Engineer: The surface our nanobody covers is a mostly helical patch of the small ribosomal subunit protein bS20, from the PVC group, where basic side chains lie among alanines and leucines.

The target is MPHHQAQKKSLRQDAKRYERNRSAKSRVRTLEKKLRATLAKGDVEGARAQFKDVQKALDHAKSRKLLKAETVSRKKGQLAKHVNALAASSAQ

The starting binder is EVQLVESGGGQVETGGSLRLSCQASGSNFEDYLMAWFRQRPGKEREFVATIGDRDGMITYGSSVKGRFTISRDNAKSTVYLQMNSLKPEDTAVYYCYANNGGRESWGQGTQVTVSS

The two are predicted to dock like this:
Amino acid sequence: MPHHQAQKKSLRQDAKRYERNRSAKSRVRTLEKKLRATLAKGDVEGARAQFKDVQKALDHAKSRKLLKAETVSRKKGQLAKHVNALAASSAQ
Amino acid sequence: EVQLVESGGGQVETGGSLRLSCQASGSNFEDYLMAWFRQRPGKEREFVATIGDRDGMITYGSSVKGRFTISRDNAKSTVYLQMNSLKPEDTAVYYCYANNGGRESWGQGTQVTVSS
């Protein structure tokens, strides 16, 4: 007979890992949606603050290998451009 | 760095339409966020519209939303601003803007005048 206790522990650890990974991906999506809504309102200071939150979530997902480094870098760059453009009107 | 040249400005009556164009010269146009800003008489420069590089995100200023449409044609290295239902308060110099994440570029501006 295979080792039933080792199989049960492995299944529980797999379930915990799956849930943790799903939550990290969901947090990235949630924070990005909030930032995009704030950008659409033209709220520069709110967008800067939320951009920091999105960057942290993206870096966390990268460190857990849930997103490739290239994907994280590209997304940060795209969002940074939008924040910078909105800020350019106030820096006139 | 990219160089930007606006065109399509002019005089138009209230309720009229104009289409502005901004021609970019330089490499990697598709990597630039493009935008339009304007400076009304006696006012500070204000954001009008943005269009993201590859993410397709578009943002409008509240005073122009529903009347203005920003678009881009990467094959022609051009960004457009279609301005409909123009009002006298839209009278301004309109500036094209480009941002690649590190550097900003501005056009020299094109005048739009909306008469009563």

Numbering runs sequentially along each chain, without an antibody scheme. How does the binder sit?

Analyst: Every structure and outcome here is a computed prediction, not a measurement. The binder's CDR1 meets target K81, H82 and A85, while CDR2 forms salt bridges to target R36 and K81. CDR3 and the framework cover the target around A85 to Q92. Each mutant is compared with the template, the best design so far.

Engineer: What do the binder edits T50A, N100D and E104G do?

Analyst: T50 in CDR2 grazes target H82 and A85. In CDR3, N100 brushes target K81, and E104 target N84 and A88. The mutant ranks better and becomes the template. A50 and D100 remain peripheral and G104 has no lasting contact, but binder D53 and N99 now pack against K81, with N99 hydrogen bonding to its backbone. Binder D55 loses a hydrogen bond to H82. A closer fit around K81 may explain the gain, though no single edit can be credited.

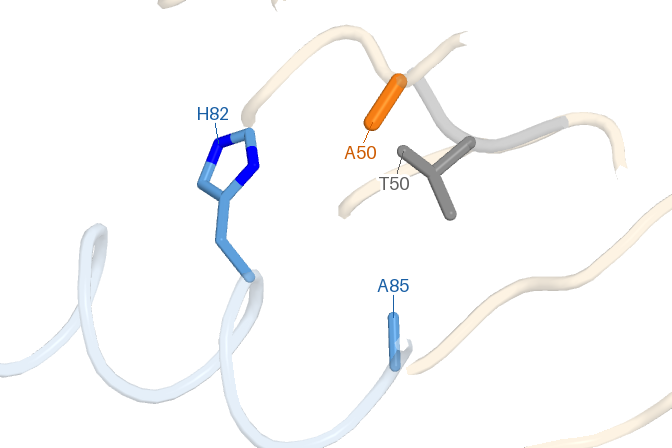
T50A beside target H82 and A85, with the old side chain gray, the new one orange and target residues blue. Only one of the repeated predictions is pictured each time, with dashes for its possible hydrogen bonds; the text goes by what most predictions agree on, which may be fewer bonds.

Engineer: And D31Y with N99D?

Analyst: The backbone of D31, in CDR1, hydrogen bonds to target K81, the lysine N99 also holds. This mutant scores far below the template, with no reliable placement on the target. Removing one acid and adding another may upset the arrangement around K81.

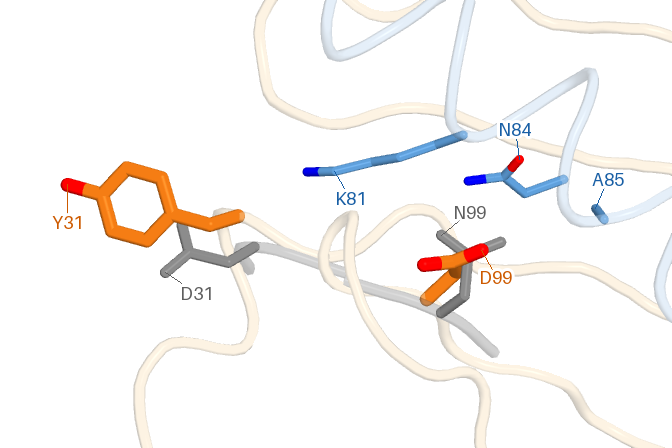
D31Y and N99D near target K81, N84 and A85.

Engineer: What about serines, D31S and D100S?

Analyst: D31 has that backbone bond, and D100 only skims target K81. Predicted binding is greatly reduced, and the pose is uncertain. Serine keeps the backbone groups, so losing two negative charges near a lysine is a plausible cause.

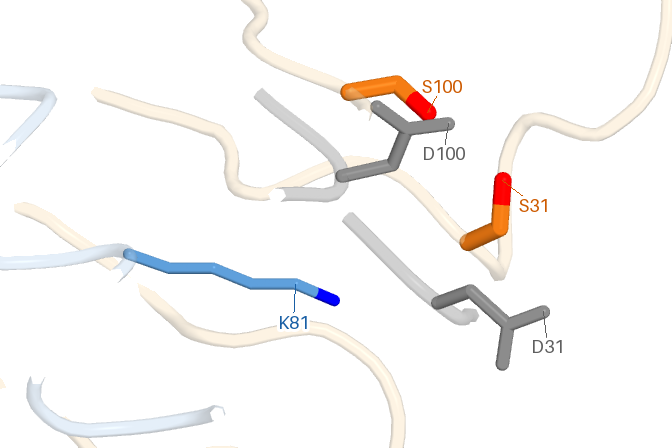
D31S and D100S near target K81.

Engineer: How do M57L and N99V fare?

Analyst: M57, in CDR2, rests against target R36, L79 and H82, while N99 holds K81. The pair ranks much worse. L57 keeps R36 and H82 but misses L79, V99 hardly reaches K81, and binder G101 loses its backbone hydrogen bond to target N84. The branched replacements probably fit less closely, and valine has no side-chain hydrogen bonding.

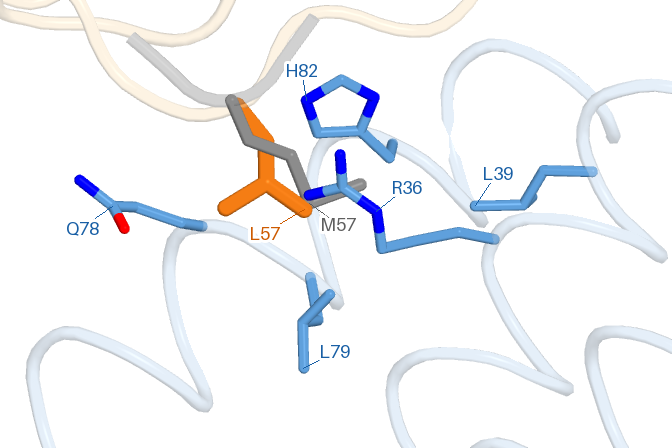
M57L among target R36, L39, Q78, L79 and H82.

Engineer: Suppose we take L33R and N99I.

Analyst: L33, in CDR1, lies against target K81 and H82, sharing the lysine with N99. These edits are predicted to diminish binding sharply, leaving no dependable pose. Arginine may be repelled by K81, and isoleucine lacks asparagine's polar amide.

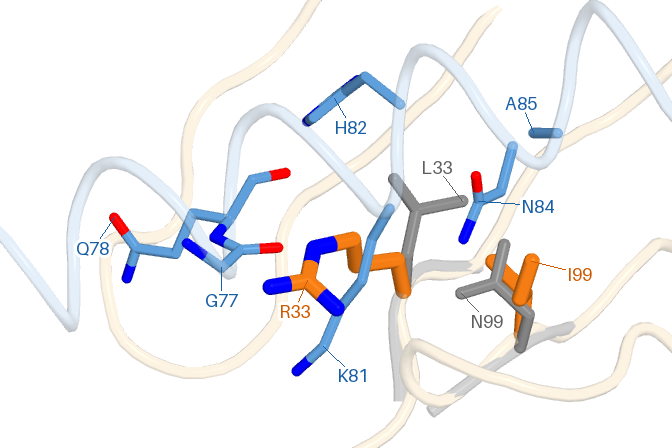
L33R and N99I, overlaid on the template's pose, near target K81, H82 and N84.

Engineer: What comes of M57K and Y97H?

Analyst: M57 touches target R36, L79 and H82, and Y97, in CDR3, covers target A85 and A88. The mutant scores above the template and replaces it. K57 packs against R36 despite their like charges, and H97 retains A85. Binder F37 gains target L86, and binder F47 and T59 gain H82, although N99 loses its hydrogen bond. The added packing may outweigh the repulsion, but either edit could be behind it.

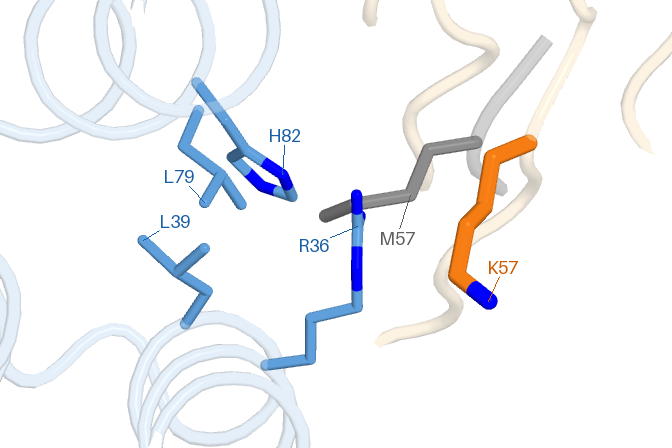
M57K beside target R36, L39, L79 and H82.

Engineer: Now D53T, T59Y and N99Y?

Analyst: In CDR2, D53 forms a salt bridge with target K81, and T59 sits against target A40 and H82. N99 leans on K81. The mutant ranks far worse and has no trustworthy pose. Threonine cannot keep the charge pair, and two tyrosines may crowd the interface.

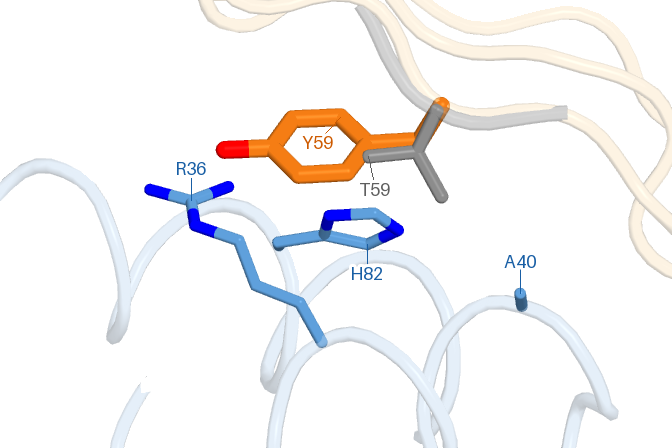
T59Y, overlaid on the template's pose, near target R36, A40 and H82.

Engineer: How about A50Y with D55L?

Analyst: A50 just reaches target H82, and D55, in CDR2, now hydrogen bonds to target Q78. Predicted binding is heavily reduced, with the placement unresolved. Tyrosine may not fit where alanine sits, and leucine gives up both a polar contact and a charge suited to this basic surface.

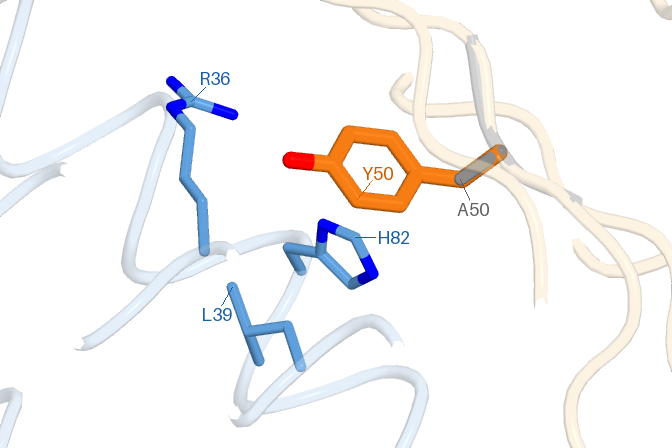
A50Y, overlaid on the template's pose, near target R36, L39 and H82.

Engineer: What happens with L33F and N99D?

Analyst: Both original residues press against target K81, and L33 also meets H82. The mutant scores well below the template, without a convincing pose. The ring may be too bulky. An acid near lysine sounds attractive, but neither mutant carrying D99 suggests a benefit.

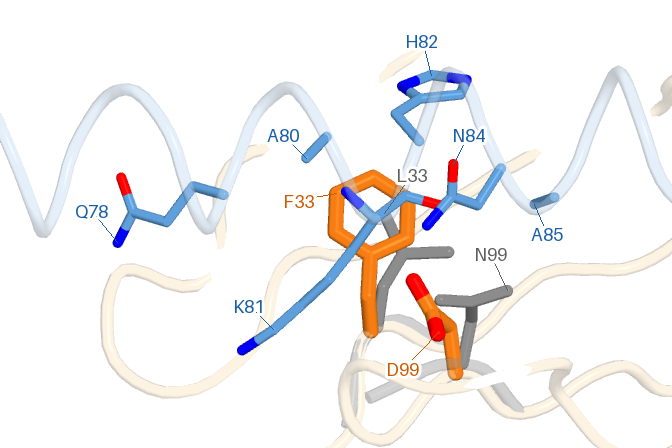
L33F and N99D, overlaid on the template's pose, near target K81, H82 and N84.

Engineer: Consider L33N, K57G and T59V.

Analyst: L33 contacts target K81 and H82, K57 contacts R36, and T59 contacts A40 and H82. Together the edits are predicted to diminish binding greatly, and no clear pose emerges. The likely costs are a lost nonpolar contact at 33, a missing side chain at 57 and a missing hydroxyl at 59.

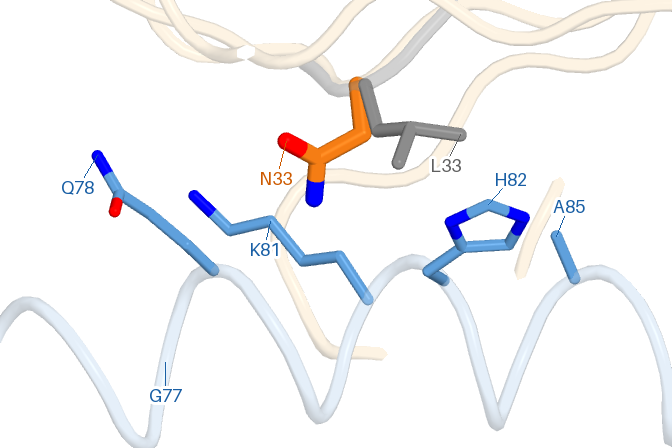
L33N, overlaid on the template's pose, near target Q78, K81 and H82.

Engineer: And T59S with G102Y?

Analyst: T59 lies against target A40 and H82, while the backbone of G102, in CDR3, hydrogen bonds to target N84. This ranks much worse, and its position is uncertain. Serine lacks threonine's methyl group, and glycine may allow a loop shape that tyrosine resists.

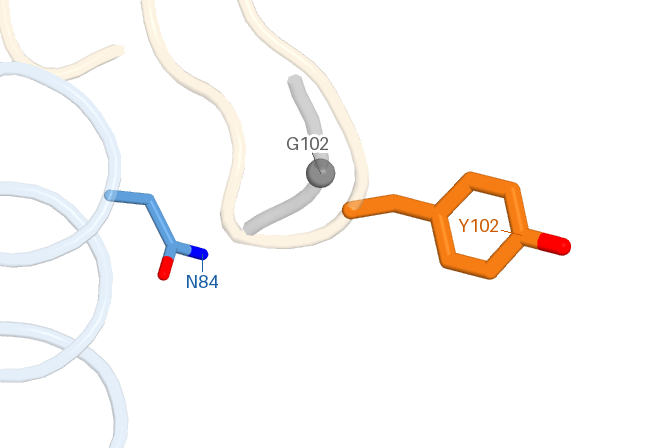
G102Y, overlaid on the template's pose, near target N84.

Engineer: What do D53I and K57F give?

Analyst: D53 pairs with target K81, and K57 lies alongside target R36. The mutant scores far below the template, with no reliable pose. Phenylalanine removes a like-charge pairing, but isoleucine removes a salt bridge, which may matter more.

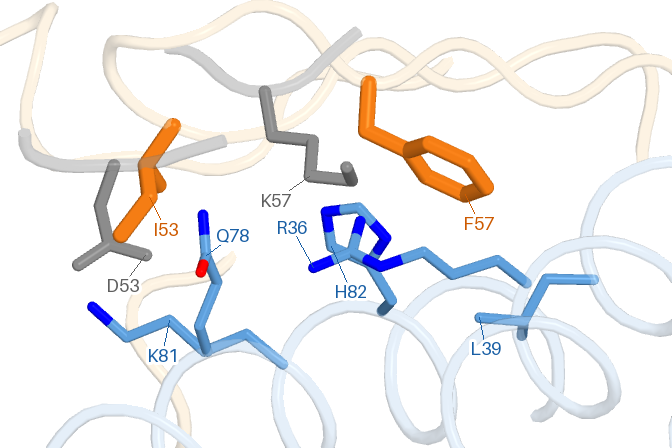
D53I and K57F near target R36, Q78, K81 and H82.

Engineer: What if K57F comes with D53G instead?

Analyst: The same contacts, to target R36 and K81, are at stake. Predicted binding is again greatly reduced and the pose unsettled. Isoleucine's bulk therefore seems not to be the whole explanation. Both mutants lack the acid, though both also carry F57, so the cause stays open.

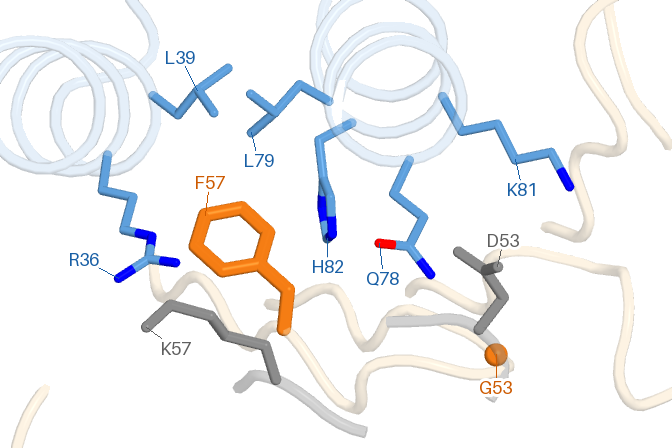
D53G and K57F near target R36, L79, K81 and H82.

Engineer: How do D55L, N99Y and D100N do?

Analyst: D55 bonds to target Q78, N99 rests on K81, and D100 brushes that lysine. The mutant ranks far worse and cannot be placed with confidence. Two acids are lost against a positive surface, and tyrosine may crowd K81.

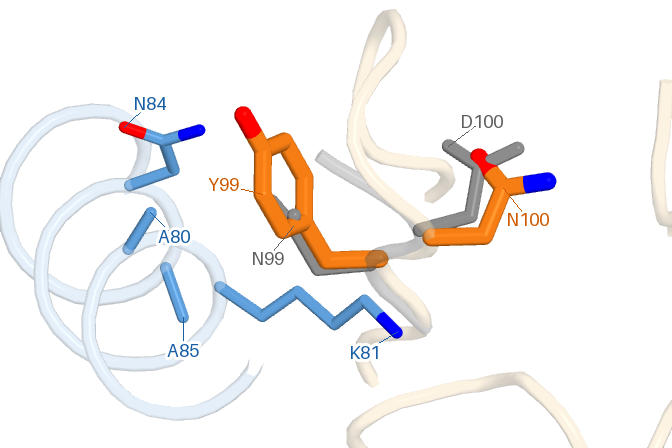
N99Y and D100N, overlaid on the template's pose, near target K81, N84 and A85.

Engineer: Take D53A and G102S.

Analyst: D53 supplies the salt bridge to target K81, and G102 a backbone bond to target N84. The pair is predicted to diminish binding severely, with no dependable pose. Both replacements are small, so lost charge or reduced loop freedom seems likelier than crowding.

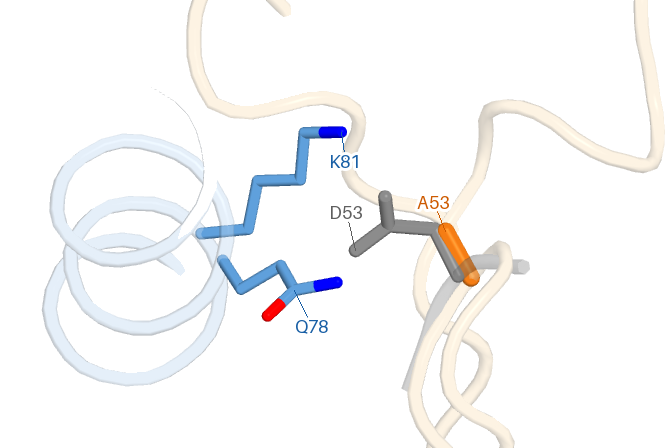
D53A, overlaid on the template's pose, near target Q78 and K81.

Engineer: What about T59L and N99E?

Analyst: T59 touches target A40 and H82, and N99 touches K81. This mutant scores far below the template. The binder shifts, with L59 against target R36 and L39, and E99 against K81 and N84. Binder F37 loses target A85, F47 loses H82, and G101 loses its bond to N84. The longer side chains may push the binder out of its seat.

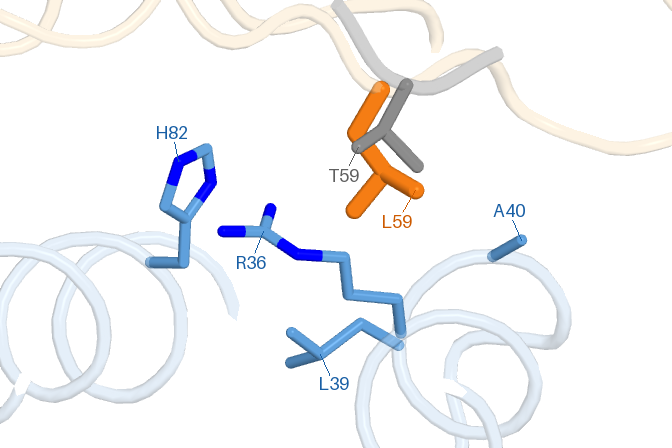
T59L near target R36, L39, A40 and H82.

Engineer: And K57Y with R103V?

Analyst: K57 lies against the like-charged target R36, and R103, in CDR3, grazes target A88. Predicted binding is improved, and this becomes the template. Y57 packs against target R36, Q78, L79 and H82, and hydrogen bonds to H82. Binder R54 gains a backbone hydrogen bond to Q78, while I58 and T59 bond to R36, though D53 packs less on K81. V103 stays marginal. The contacts point toward tyrosine, but both edits remove a positive charge and neither is tested alone.

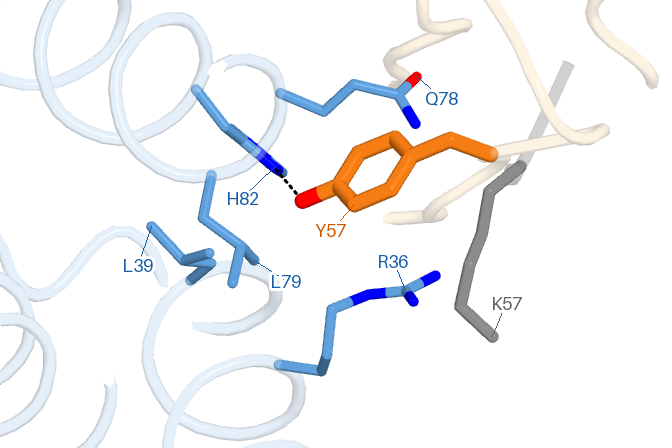
K57Y among target R36, L39, Q78, L79 and H82.

Engineer: How do H97Y and G102R compare?

Analyst: H97 sits on target A85, and G102 now only skims target N84. The mutant ranks much worse. Y97 regains A88, and binder D53 and N99 recover contacts with K81, but R102 finds no steady partner. Binder F37 loses target L86, and F47 loses A40 and H82. That framework packing may matter more than the gains, and added positive charge probably does not help.

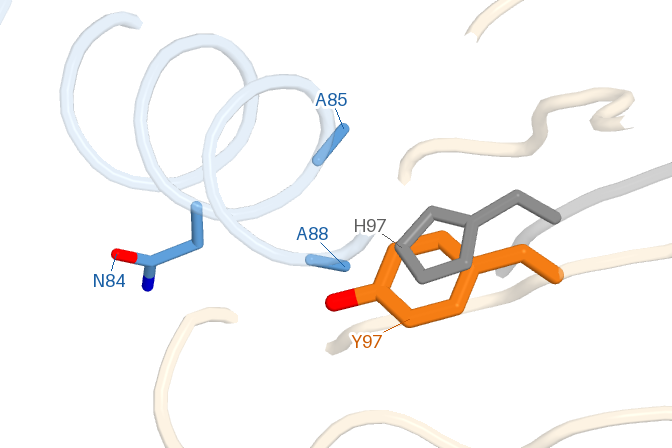
H97Y beside target N84, A85 and A88.

Engineer: What of L33M and I58V?

Analyst: L33 lies against target K81 and H82, and I58, in CDR2, bonds to target R36 through its backbone. The mutant scores far below the template, with no reliable pose. Both edits are conservative, and the contacts do not explain so large a drop.

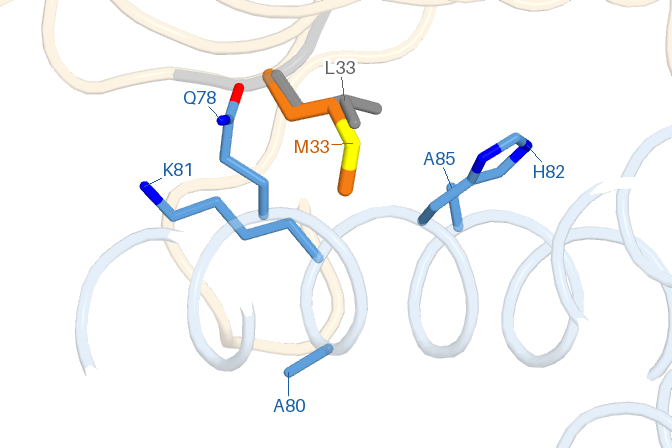
L33M, overlaid on the template's pose, near target K81, H82 and A85.

Engineer: Which design is best overall?

Analyst: The current template, which carries T50A, M57Y, Y97H, N100D, R103V and E104G. It ranks far better than the start, and its predicted interface is confident.

Its sequence is EVQLVESGGGQVETGGSLRLSCQASGSNFEDYLMAWFRQRPGKEREFVAAIGDRDGYITYGSSVKGRFTISRDNAKSTVYLQMNSLKPEDTAVYYCHANDGGVGSWGQGTQVTVSS

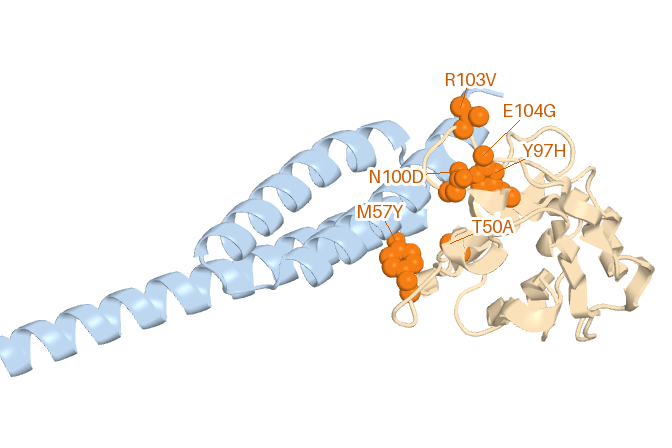
The whole final complex, with the target pale blue, the binder pale orange and side chains that differ from the start as orange spheres.

Engineer: So what does this target want from a binder?

Analyst: The predictions favor a close fit around target K81 and H82. K81 takes a salt bridge from binder D53, a backbone bond from D31, and packing from the aliphatic L33 and the small, neutral N99. H82 suits tyrosine at binder 57, whose ring also reaches target R36, Q78 and L79, along with a small alanine at 50 and threonine at 59, which bonds to R36. An acid at binder 55 pairs with target R74. Framework aromatics F37, F47 and W106 cover the patch formed by target A40, A85, L86, A88 and S89, with H97 alongside, and the glycine-rich CDR3 offers its backbone to target N84.

The predictions disfavor removing the acids at binder 31, 53, 55 and 100, adding bulk at 50, or replacing L33, T59, N99 or G102. Those edits always come in combination, so each warning is an inference. The favored binder keeps its acids facing the basic residues, its aromatics on the nonpolar patches and its side chains small where the fit looks tight.